Refining an antibody against a helical face of tryptophan 2,3-dioxygenase

The target was tryptophan 2,3-dioxygenase from Cytophagales, possibly a single domain of it; enzymes of this family start the breakdown of tryptophan. The surface covered by the binder lay almost entirely on helices and was mixed in character. One part offered His63, Arg66, Leu67 and Arg70, with Tyr102 and Glu106 nearby. Another was strongly acidic, with Glu81, Asp95 and Asp99 close to the greasy side chain of Ile77. All structures and outcomes here were computed, not measured, and the predicted effects on binding may be mistaken.

Target sequence: MRTEKQHQLTEVHLLHRIWRNELELSLQEVNFWEDLLGTLGEGLEPGATDADTWRVEIDRLHHFRRLSTRLLSDTQIVDGEVADGVLKGHVLDRDTRLDHQYLRKEMDSFHAEFRAFKTEIRQYMVAQPTF

The binder was an antibody Fv. In the starting model its light chain covered the first part, with Tyr32 against Leu67 and Arg70 and hydrogen-bonded to Glu106, and Leu92 against Arg66, Leu67 and Arg70. The heavy chain placed Phe33 on Ile77 and Arg101 in salt bridges with Glu81, Asp95 and Asp99. Residues are numbered sequentially along each chain.

Starting design, heavy then light chain: VH: EVQLVESGGGLVQPGGSLRLSCAASGFTLSGKFIHWVRQSPGKGLEWVARIYPKSGDTRYADSVKGRFTISADTSKNTAYLQMNSLRAEDTAIYYCSRATRDGRYAMEYWGQGTLVTVSS VL: DIQMTQSPILLSASVGDRVTITCRASQDISNYLAWYQQRTNGSPRLLIYSATKLQSGVPSRFSGSRSGTDFTLTISSLQPEDEADYYCQQLLSYPWTFGAGTKVEIK

Predicted complex (target, then binder):
Amino acid sequence: MRTEKQHQLTEVHLLHRIWRNELELSLQEVNFWEDLLGTLGEGLEPGATDADTWRVEIDRLHHFRRLSTRLLSDTQIVDGEVADGVLKGHVLDRDTRLDHQYLRKEMDSFHAEFRAFKTEIRQYMVAQPTF
Amino acid sequence: EVQLVESGGGLVQPGGSLRLSCAASGFTLSGKFIHWVRQSPGKGLEWVARIYPKSGDTRYADSVKGRFTISADTSKNTAYLQMNSLRAEDTAIYYCSRATRDGRYAMEYWGQGTLVTVSS
Amino acid sequence: DIQMTQSPILLSASVGDRVTITCRASQDISNYLAWYQQRTNGSPRLLIYSATKLQSGVPSRFSGSRSGTDFTLTISSLQPEDEADYYCQQLLSYPWTFGAGTKVEIK
Repeated sequence: MRTEKQHQLTEVHLLHRIWRNELELSLQEVNFWEDLLGTLGEGLEPGATDADTWRVEIDRLHHFRRLSTRLLSDTQIVDGEVADGVLKGHVLDRDTRLDHQYLRKEMDSFHAEFRAFKTEIRQYMVAQPTF
Repeated sequence: EVQLVESGGGLVQPGGSLRLSCAASGFTLSGKFIHWVRQSPGKGLEWVARIYPKSGDTRYADSVKGRFTISADTSKNTAYLQMNSLRAEDTAIYYCSRATRDGRYAMEYWGQGTLVTVSS
Repeated sequence: DIQMTQSPILLSASVGDRVTITCRASQDISNYLAWYQQRTNGSPRLLIYSATKLQSGVPSRFSGSRSGTDFTLTISSLQPEDEADYYCQQLLSYPWTFGAGTKVEIK
């Protein structure tokens, strides 16, 4: 049966697969919101207040695209380090544990920020006369 | 001790070619991101290219795409920058760098730099 | 591309002064910002990563902070060896971009 250290490696590798799936989903959600915002933006007059608020939302959406893309790359790199440790039959080395801890903090922050953004953008869209 | 040593700089005419080397010691090149950054009086610090030797994945600045090729030979623990079709604006000190593991690719280790001068 | 606008270009201060250097990103970069020091004839040296975290071996008089897209490097009490050029860099997305630099001189 698995040792405590083998359980830790399995859990870390599973978390990385979960985070990869979540980030890929986030990118699909960004595509969905970009399509909706694009349709809304077609009728806005440049310089009007509603065009300015629309610009704020689109800029934040593009930020989440960049952040999701960055975190997906980081997750793939750290998971590659975990896979190397498993093949050598050893525990996670110190550097890989530090990389994982950093990535966990970034993912926690991402989840909180993206959830808040999705709440904001739903409220923005419901307030629009033509949605 | 982590060290990066660049070599291969020199004077070259426009349209010419040079190959820069970045010899790494104190760590294994595989599994690390290696970057080239250049510095010139007119443009300051400019990121040029990077490679992840384990996968062979590369990225380039638009100003060098199609002209420069970054590569690595893990058996020699050395990264390279092949520079073709050189232009006057490529004149700079070229640094190679390795990113920190816990700094999410902030450039912790830098070589001493090698000067490339492109002039008629 | 994300542009990094750094100010001031030149800063003259006395030993013991509190010095601040500002860097503004043209887009949100979260905490993906680094600060570098480059002394005359030297290579860049990492000071701050992740906007606020002090690199190992860097004196505690250096600190970084973030307010939105505005980032600040602070030297709490300037020392003679701090005379150098300072650069910020965003690391959220390629191409990675640097500020134009700030030269810090001792009066």

The first step tested the light-chain mutation L92F, in the third CDR loop. It scored below the starting design, which remained the current lead. Leu92 had rested on Arg66, Leu67 and Arg70. Phe92 kept the first two and touched His63, but lost Arg70, while light-chain Tyr32 lost Leu67. The larger aromatic ring probably fitted this spot less well than the compact leucine.

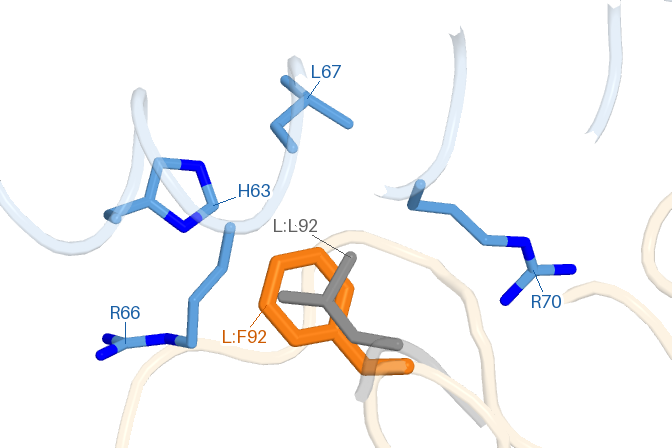
Light-chain L92F, old side chain gray and new one orange, with target His63, Arg66, Leu67 and Arg70 in blue. These views use one predicted model apiece and draw its polar contacts as dashes; the text goes by what most predictions agree on, which may be fewer bonds.

The second step joined light-chain L92F/S93G. The pair was predicted to destabilize the complex badly, and the lead stayed as it was. Ser93 had made only slight contact with Arg66, and glycine has no side chain to offer there. With both changes the model no longer placed the binder with confidence, so no new contacts can be read. The fall was larger than with L92F alone, which suggests that S93G added to the harm.

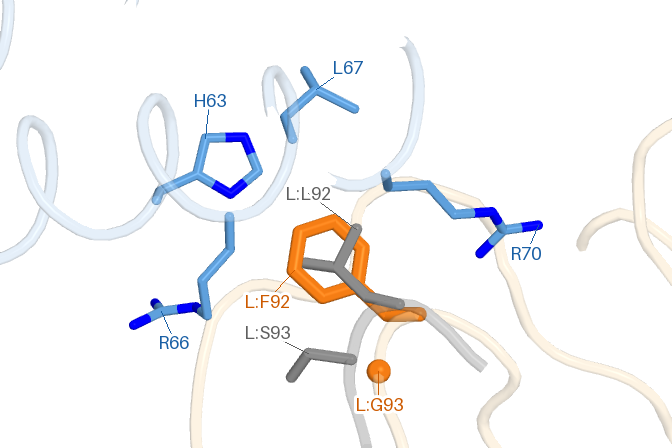
Light-chain L92F/S93G beside target His63, Arg66, Leu67 and Arg70.

The third step paired heavy-chain R101F with light-chain S93R. It came out behind in the prediction, and neither mutation was kept. Arg101, in the third heavy-chain loop, had bridged Glu81, Asp95 and Asp99; Phe101 sat instead against Thr53 and Val56, in a different pose. The new Arg93 formed a salt bridge with Glu45. An uncharged ring cannot replace arginine's pairing with acids, a likely part of the loss, though the two changes were not separated.

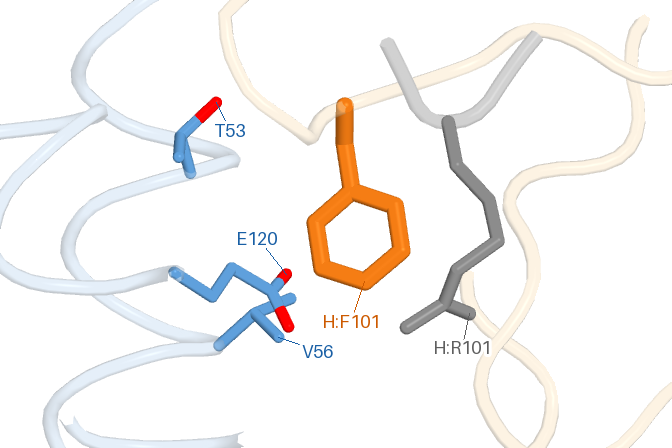
Heavy-chain R101F, with the old binder laid onto the new pose, near target Thr53, Val56 and Glu120.

The fourth step was light-chain I29V, in the first CDR loop. The modelled interface improved, and Val29 was carried forward in a new current lead. Neither isoleucine nor valine held a steady contact with the target. Elsewhere, some contacts of heavy-chain Arg101 and light-chain Gln27 and Tyr32 were lost. The contacts therefore do not explain the gain; a small adjustment within the loop is possible, but unproven.

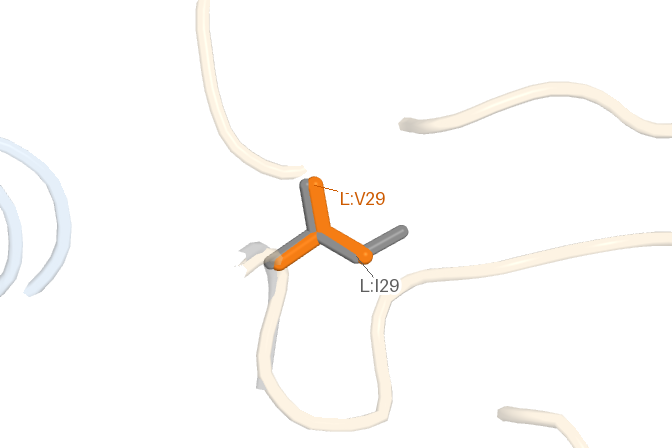
Light-chain I29V, with no target residue close enough to be drawn.

The fifth step combined heavy-chain R104G with light-chain Y32E. It was expected to hurt binding severely, and the lead was unchanged. Tyr32 had lain on Arg70 and hydrogen-bonded to Tyr102 and Glu106, whereas Arg104 had only grazed Arg70. The mutated binder had no reliably modelled position. Glutamate would bring a negative charge close to Glu106 and remove the aromatic ring, a plausible source of trouble, but R104G may have contributed.

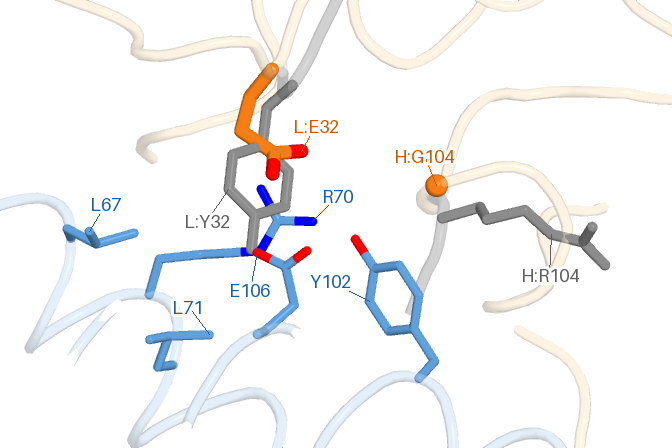
Heavy-chain R104G and light-chain Y32E near target Leu67, Arg70, Leu71, Tyr102 and Glu106.

The sixth step combined heavy-chain R101N with light-chain Y32F. This pair also scored far below the current lead and was dropped. Arg101 had been paired with Glu81, Asp95 and Asp99, and Tyr32 again with Arg70, Tyr102 and Glu106. Asparagine lacks arginine's charge, and phenylalanine lacks tyrosine's hydroxyl, so polar interactions were probably lost on both sides. The pose became uncertain, and the shares of blame cannot be divided.

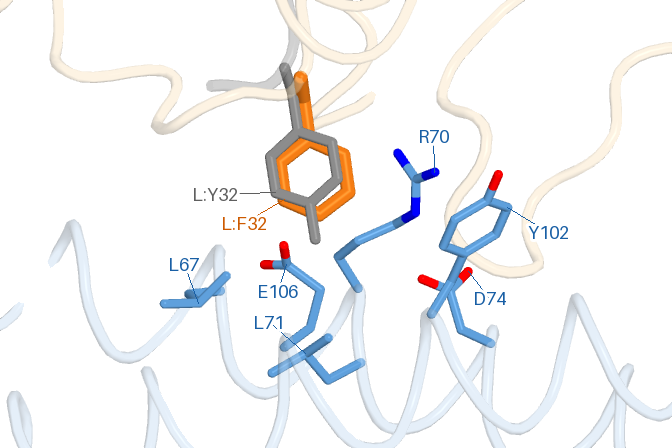
Light-chain Y32F near target Leu67, Arg70, Leu71, Asp74, Tyr102 and Glu106.

The seventh step was heavy-chain Y105D, in the third CDR loop. The prediction was essentially level with the current lead, and the mutation was not kept. Neither Tyr105 nor Asp105 had a steady contact with the target, which fits the flat result. Light-chain Gln27 regained a hydrogen bond to Arg66, with no visible benefit overall.

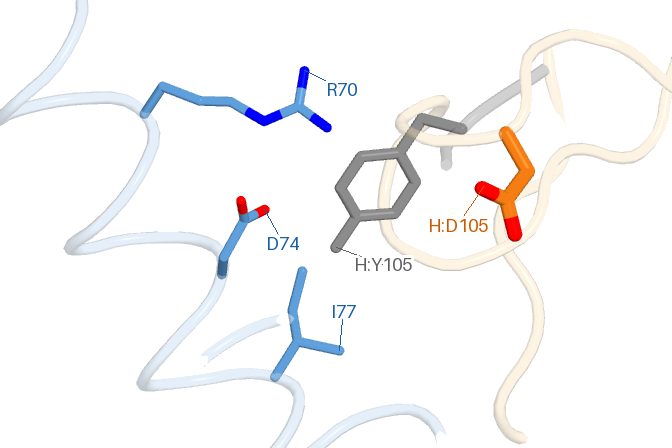
Heavy-chain Y105D near target Arg70, Asp74 and Ile77.

The eighth step returned to the light chain with L92N/S93T. The pair was predicted to destabilize the complex strongly, so the lead kept Leu92 and Ser93. Leucine had covered Arg66, Leu67 and Arg70, with Ser93 also against Arg66. Polar asparagine is poorly suited to replace leucine's greasy contact with Leu67, a reasonable suspicion given that no confident placement remained. The part played by S93T is unknown.

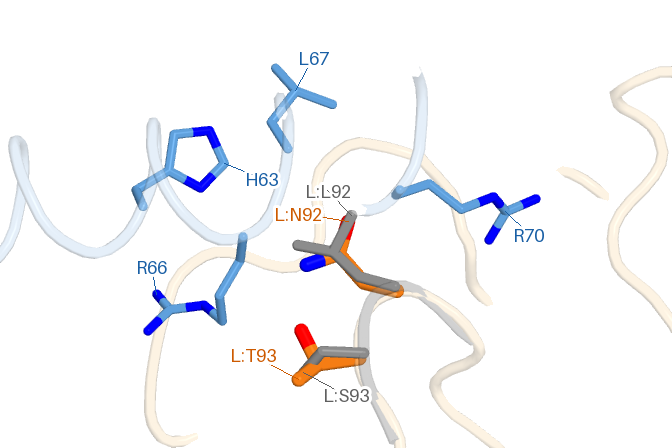
Light-chain L92N/S93T, laid onto the earlier design's pose, near target His63, Arg66, Leu67 and Arg70.

The ninth step was heavy-chain D102N/G103T. It made no real difference in the prediction, and the lead was retained. Asp102 had no steady contact and Gly103 only a slight one with Arg70; neither replacement established a lasting one. The backbone of heavy-chain Arg104 gained a hydrogen bond to Arg70, and light-chain Tyr32 touched Leu67, but these additions brought no predicted advantage.

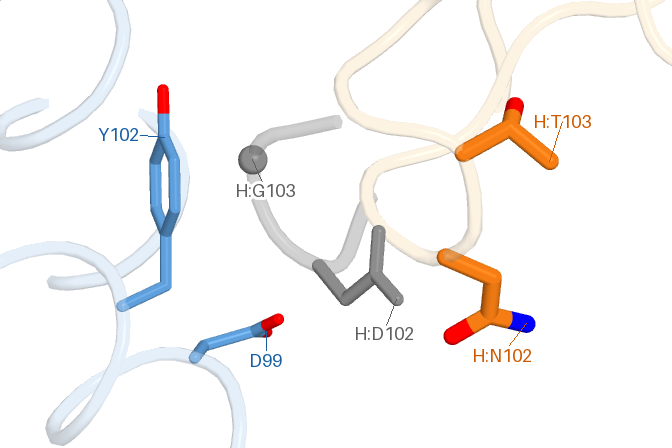
Heavy-chain D102N/G103T near target Asp99 and Tyr102.

The tenth step was heavy-chain G31K/D102V. The pair came out ahead in the prediction, and both mutations entered the new current lead. Gly31, in the first CDR loop, had reached nothing; Lys31 formed a salt bridge with Glu81. Val102 lay against Asp74, Val78, Asp99 and Leu103, where Asp102 had held no steady contact. A positive charge facing an acid and a greasy side chain near Val78 and Leu103 both make chemical sense, but the gain belongs to the pair.

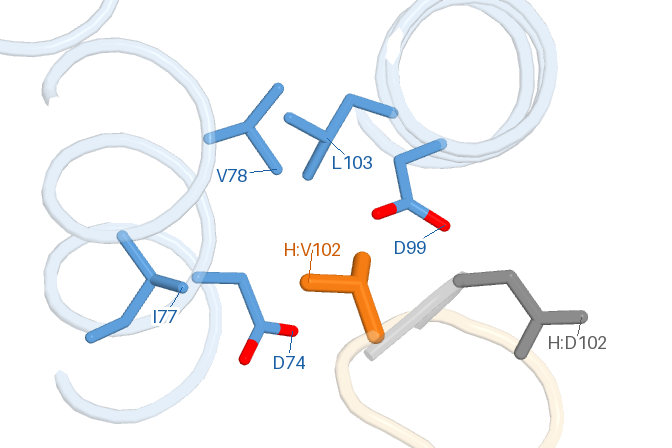
Heavy-chain D102V near target Asp74, Ile77, Val78, Asp99 and Leu103.

The eleventh step joined heavy-chain Y52F with light-chain S30N. The result was about equal to the current lead, and neither mutation was adopted. Phe52, in the second heavy-chain loop, stayed on Ile77 just as Tyr52 had, so the aromatic contact survived without the hydroxyl. Asn30 gained a hydrogen bond and closer contact with His63, which Ser30 had only brushed. The extra contact did not translate into a predicted gain.

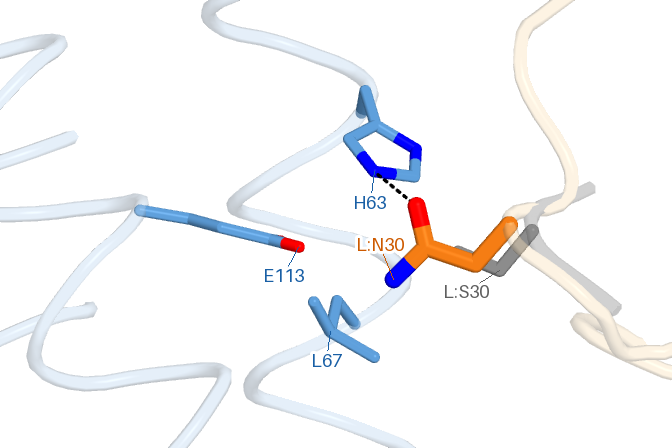
Light-chain S30N near target His63, Leu67 and Glu113.

The twelfth step was light-chain S30D/L92F. It scored far below the current lead, which was left untouched. Ser30 had met His63 only lightly, while Leu92 still covered Arg66, Leu67 and Arg70. The pose was no longer dependable. Phe92 had already looked too large when tried alone, so it probably contributed here; whether Asp30 made matters worse was not isolated.

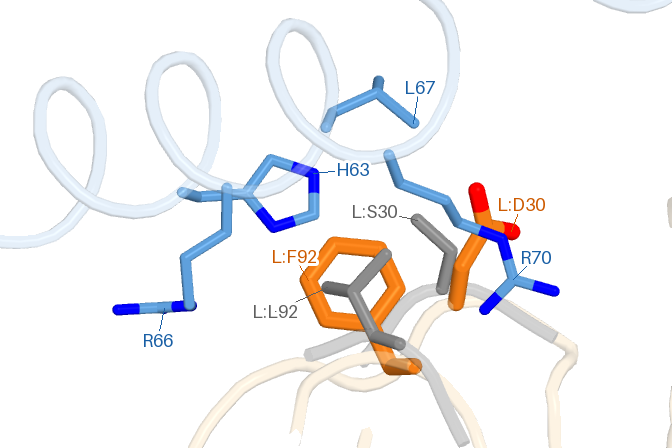
Light-chain S30D/L92F near target His63, Arg66, Leu67 and Arg70.

The thirteenth step combined heavy-chain V102M with light-chain Y32G. The modelled interface deteriorated, and Val102 and Tyr32 were retained. Met102 kept Asp74, Val78 and Asp99 and added Ile77 and Tyr102, though it lost Leu103. Gly32 lost tyrosine's contact with Arg70 and its hydrogen bond to Glu106. The pose shifted, and heavy-chain Tyr105 lost its contacts with Arg70 and Asp74. The missing tyrosine side chain seems the likelier problem, but the pair leaves this open.

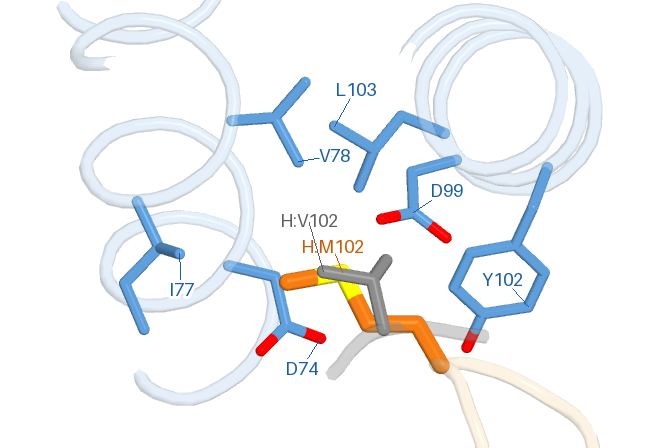
Heavy-chain V102M near target Asp74, Ile77, Val78, Asp99, Tyr102 and Leu103.

The fourteenth step was heavy-chain Y52D/G103E. It was predicted to stabilize the complex, and both mutations were carried into a new current lead. Tyr52 had lain on Ile77, but Asp52 had no steady contact; Glu103 only skimmed Arg70. Lys31 and Lys54 lost their salt bridges with Glu81, while Arg101 gained one and Val102 reached Ile77. These exchanges do not clearly explain the improvement, nor show which mutation mattered more.

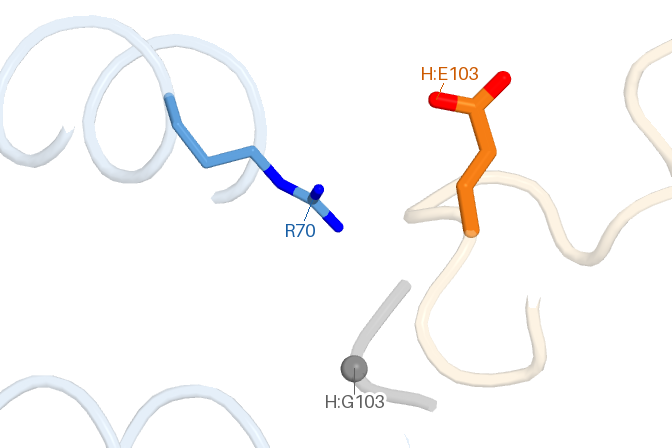
Heavy-chain G103E, with the old binder laid onto the new pose, near target Arg70.

The fifteenth step paired heavy-chain A106P with light-chain W96Y. It was expected to hurt binding greatly, and the lead did not change. Neither Ala106 nor Trp96 had touched the target steadily, so lost contacts cannot account for the result. Proline restricts the backbone, which may have disturbed the heavy-chain loop, but W96Y could also have played a part. The binder's placement became uncertain.

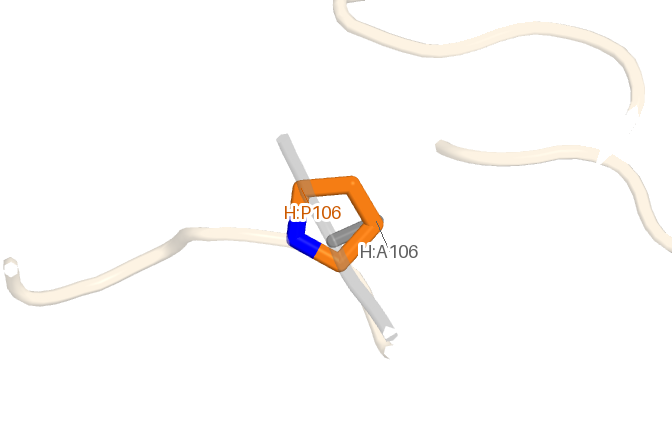
Heavy-chain A106P, laid onto the earlier design's pose, with no target residue close enough to be drawn.

The sixteenth step was heavy-chain E103G/A106P. Again the prediction fell far below the current lead, and both mutations were rejected. Glu103 had only skimmed Arg70, and Ala106 had no steady contact. Gly103 had been present in earlier leads with readable poses, so Pro106, now in a second failing pair, is the stronger suspect. It was never tested alone.

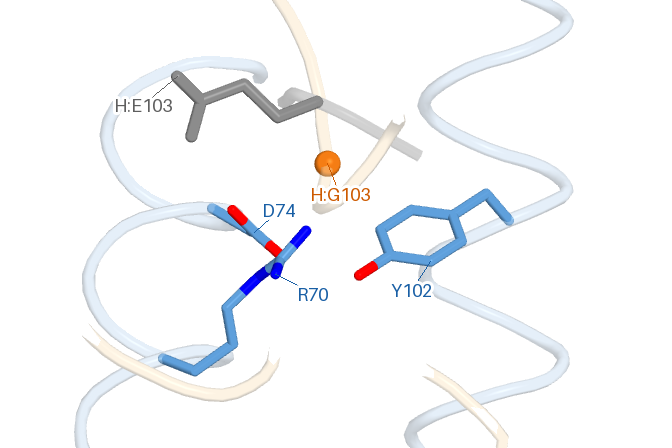
Heavy-chain E103G, laid onto the earlier design's pose, near target Arg70, Asp74 and Tyr102.

The seventeenth step was heavy-chain F33L/R104Y. It was predicted to bind about as well as the current lead, and the lead was kept. Leu33 still covered Ile77, so a greasy side chain of another shape seemed to serve. Tyr104 exchanged Arg104's contact with Tyr102 for a slight one with Arg70. Arg101 lost Ile77 and its salt bridge with Glu81, but touched Asp95, Leu98 and Asp99.

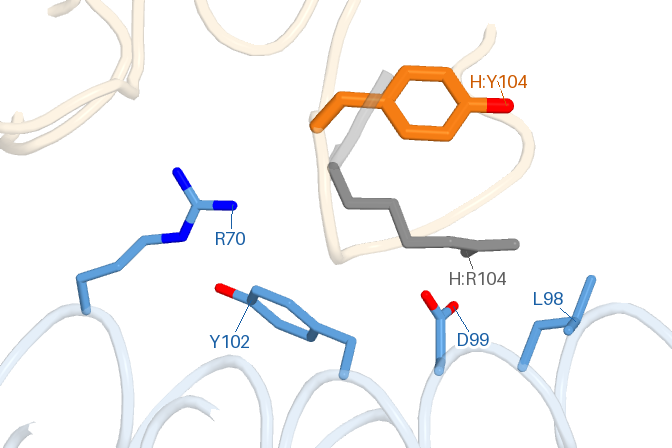
Heavy-chain R104Y near target Arg70, Leu98, Asp99 and Tyr102.

The best design overall was the lead from the fourteenth step, predicted to be far better than the start. It carried light-chain I29V and heavy-chain G31K, Y52D, D102V and G103E.

Final design, heavy then light chain: VH: EVQLVESGGGLVQPGGSLRLSCAASGFTLSKKFIHWVRQSPGKGLEWVARIDPKSGDTRYADSVKGRFTISADTSKNTAYLQMNSLRAEDTAIYYCSRATRVERYAMEYWGQGTLVTVSS VL: DIQMTQSPILLSASVGDRVTITCRASQDVSNYLAWYQQRTNGSPRLLIYSATKLQSGVPSRFSGSRSGTDFTLTISSLQPEDEADYYCQQLLSYPWTFGAGTKVEIK

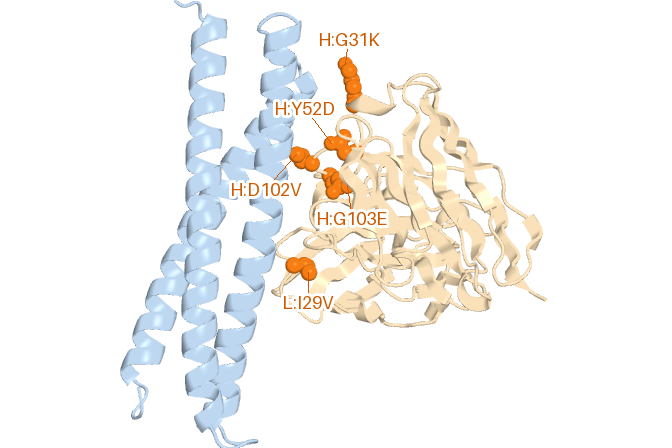
The whole final complex, target pale blue and binder pale orange, with the side chains that differ from the start as orange spheres.

For this target, the predictions favor a light chain that keeps Leu92 over Arg66, Leu67 and Arg70. Phenylalanine there was worse alone, and asparagine failed in a pair. Tyr32 is best kept for its ring on Arg70 and its hydrogen bonds to Tyr102 and Glu106: glutamate, phenylalanine and glycine all accompanied losses, though always with a second mutation. Ser93 is also safer unchanged, with the same reservation.

On the heavy chain, the acidic surface favors a positive side chain at position 101, where Arg101 meets Glu81 in the final model; its two replacements came in losing pairs. Lys54 adds a salt bridge with Asp84. Position 102 appears to suit a compact greasy side chain, since valine arrived in a winning pair while asparagine, in another pair, changed nothing. Position 33 needs a greasy side chain for Ile77, and phenylalanine or leucine may do. Position 52 tolerated loss of its aromatic contact when G103E came with it. Proline at position 106 is best avoided, although its effect was never isolated. Finally, I29V is a reminder that a residue without steady target contact can still matter in the prediction, and that more contacts do not guarantee a better design.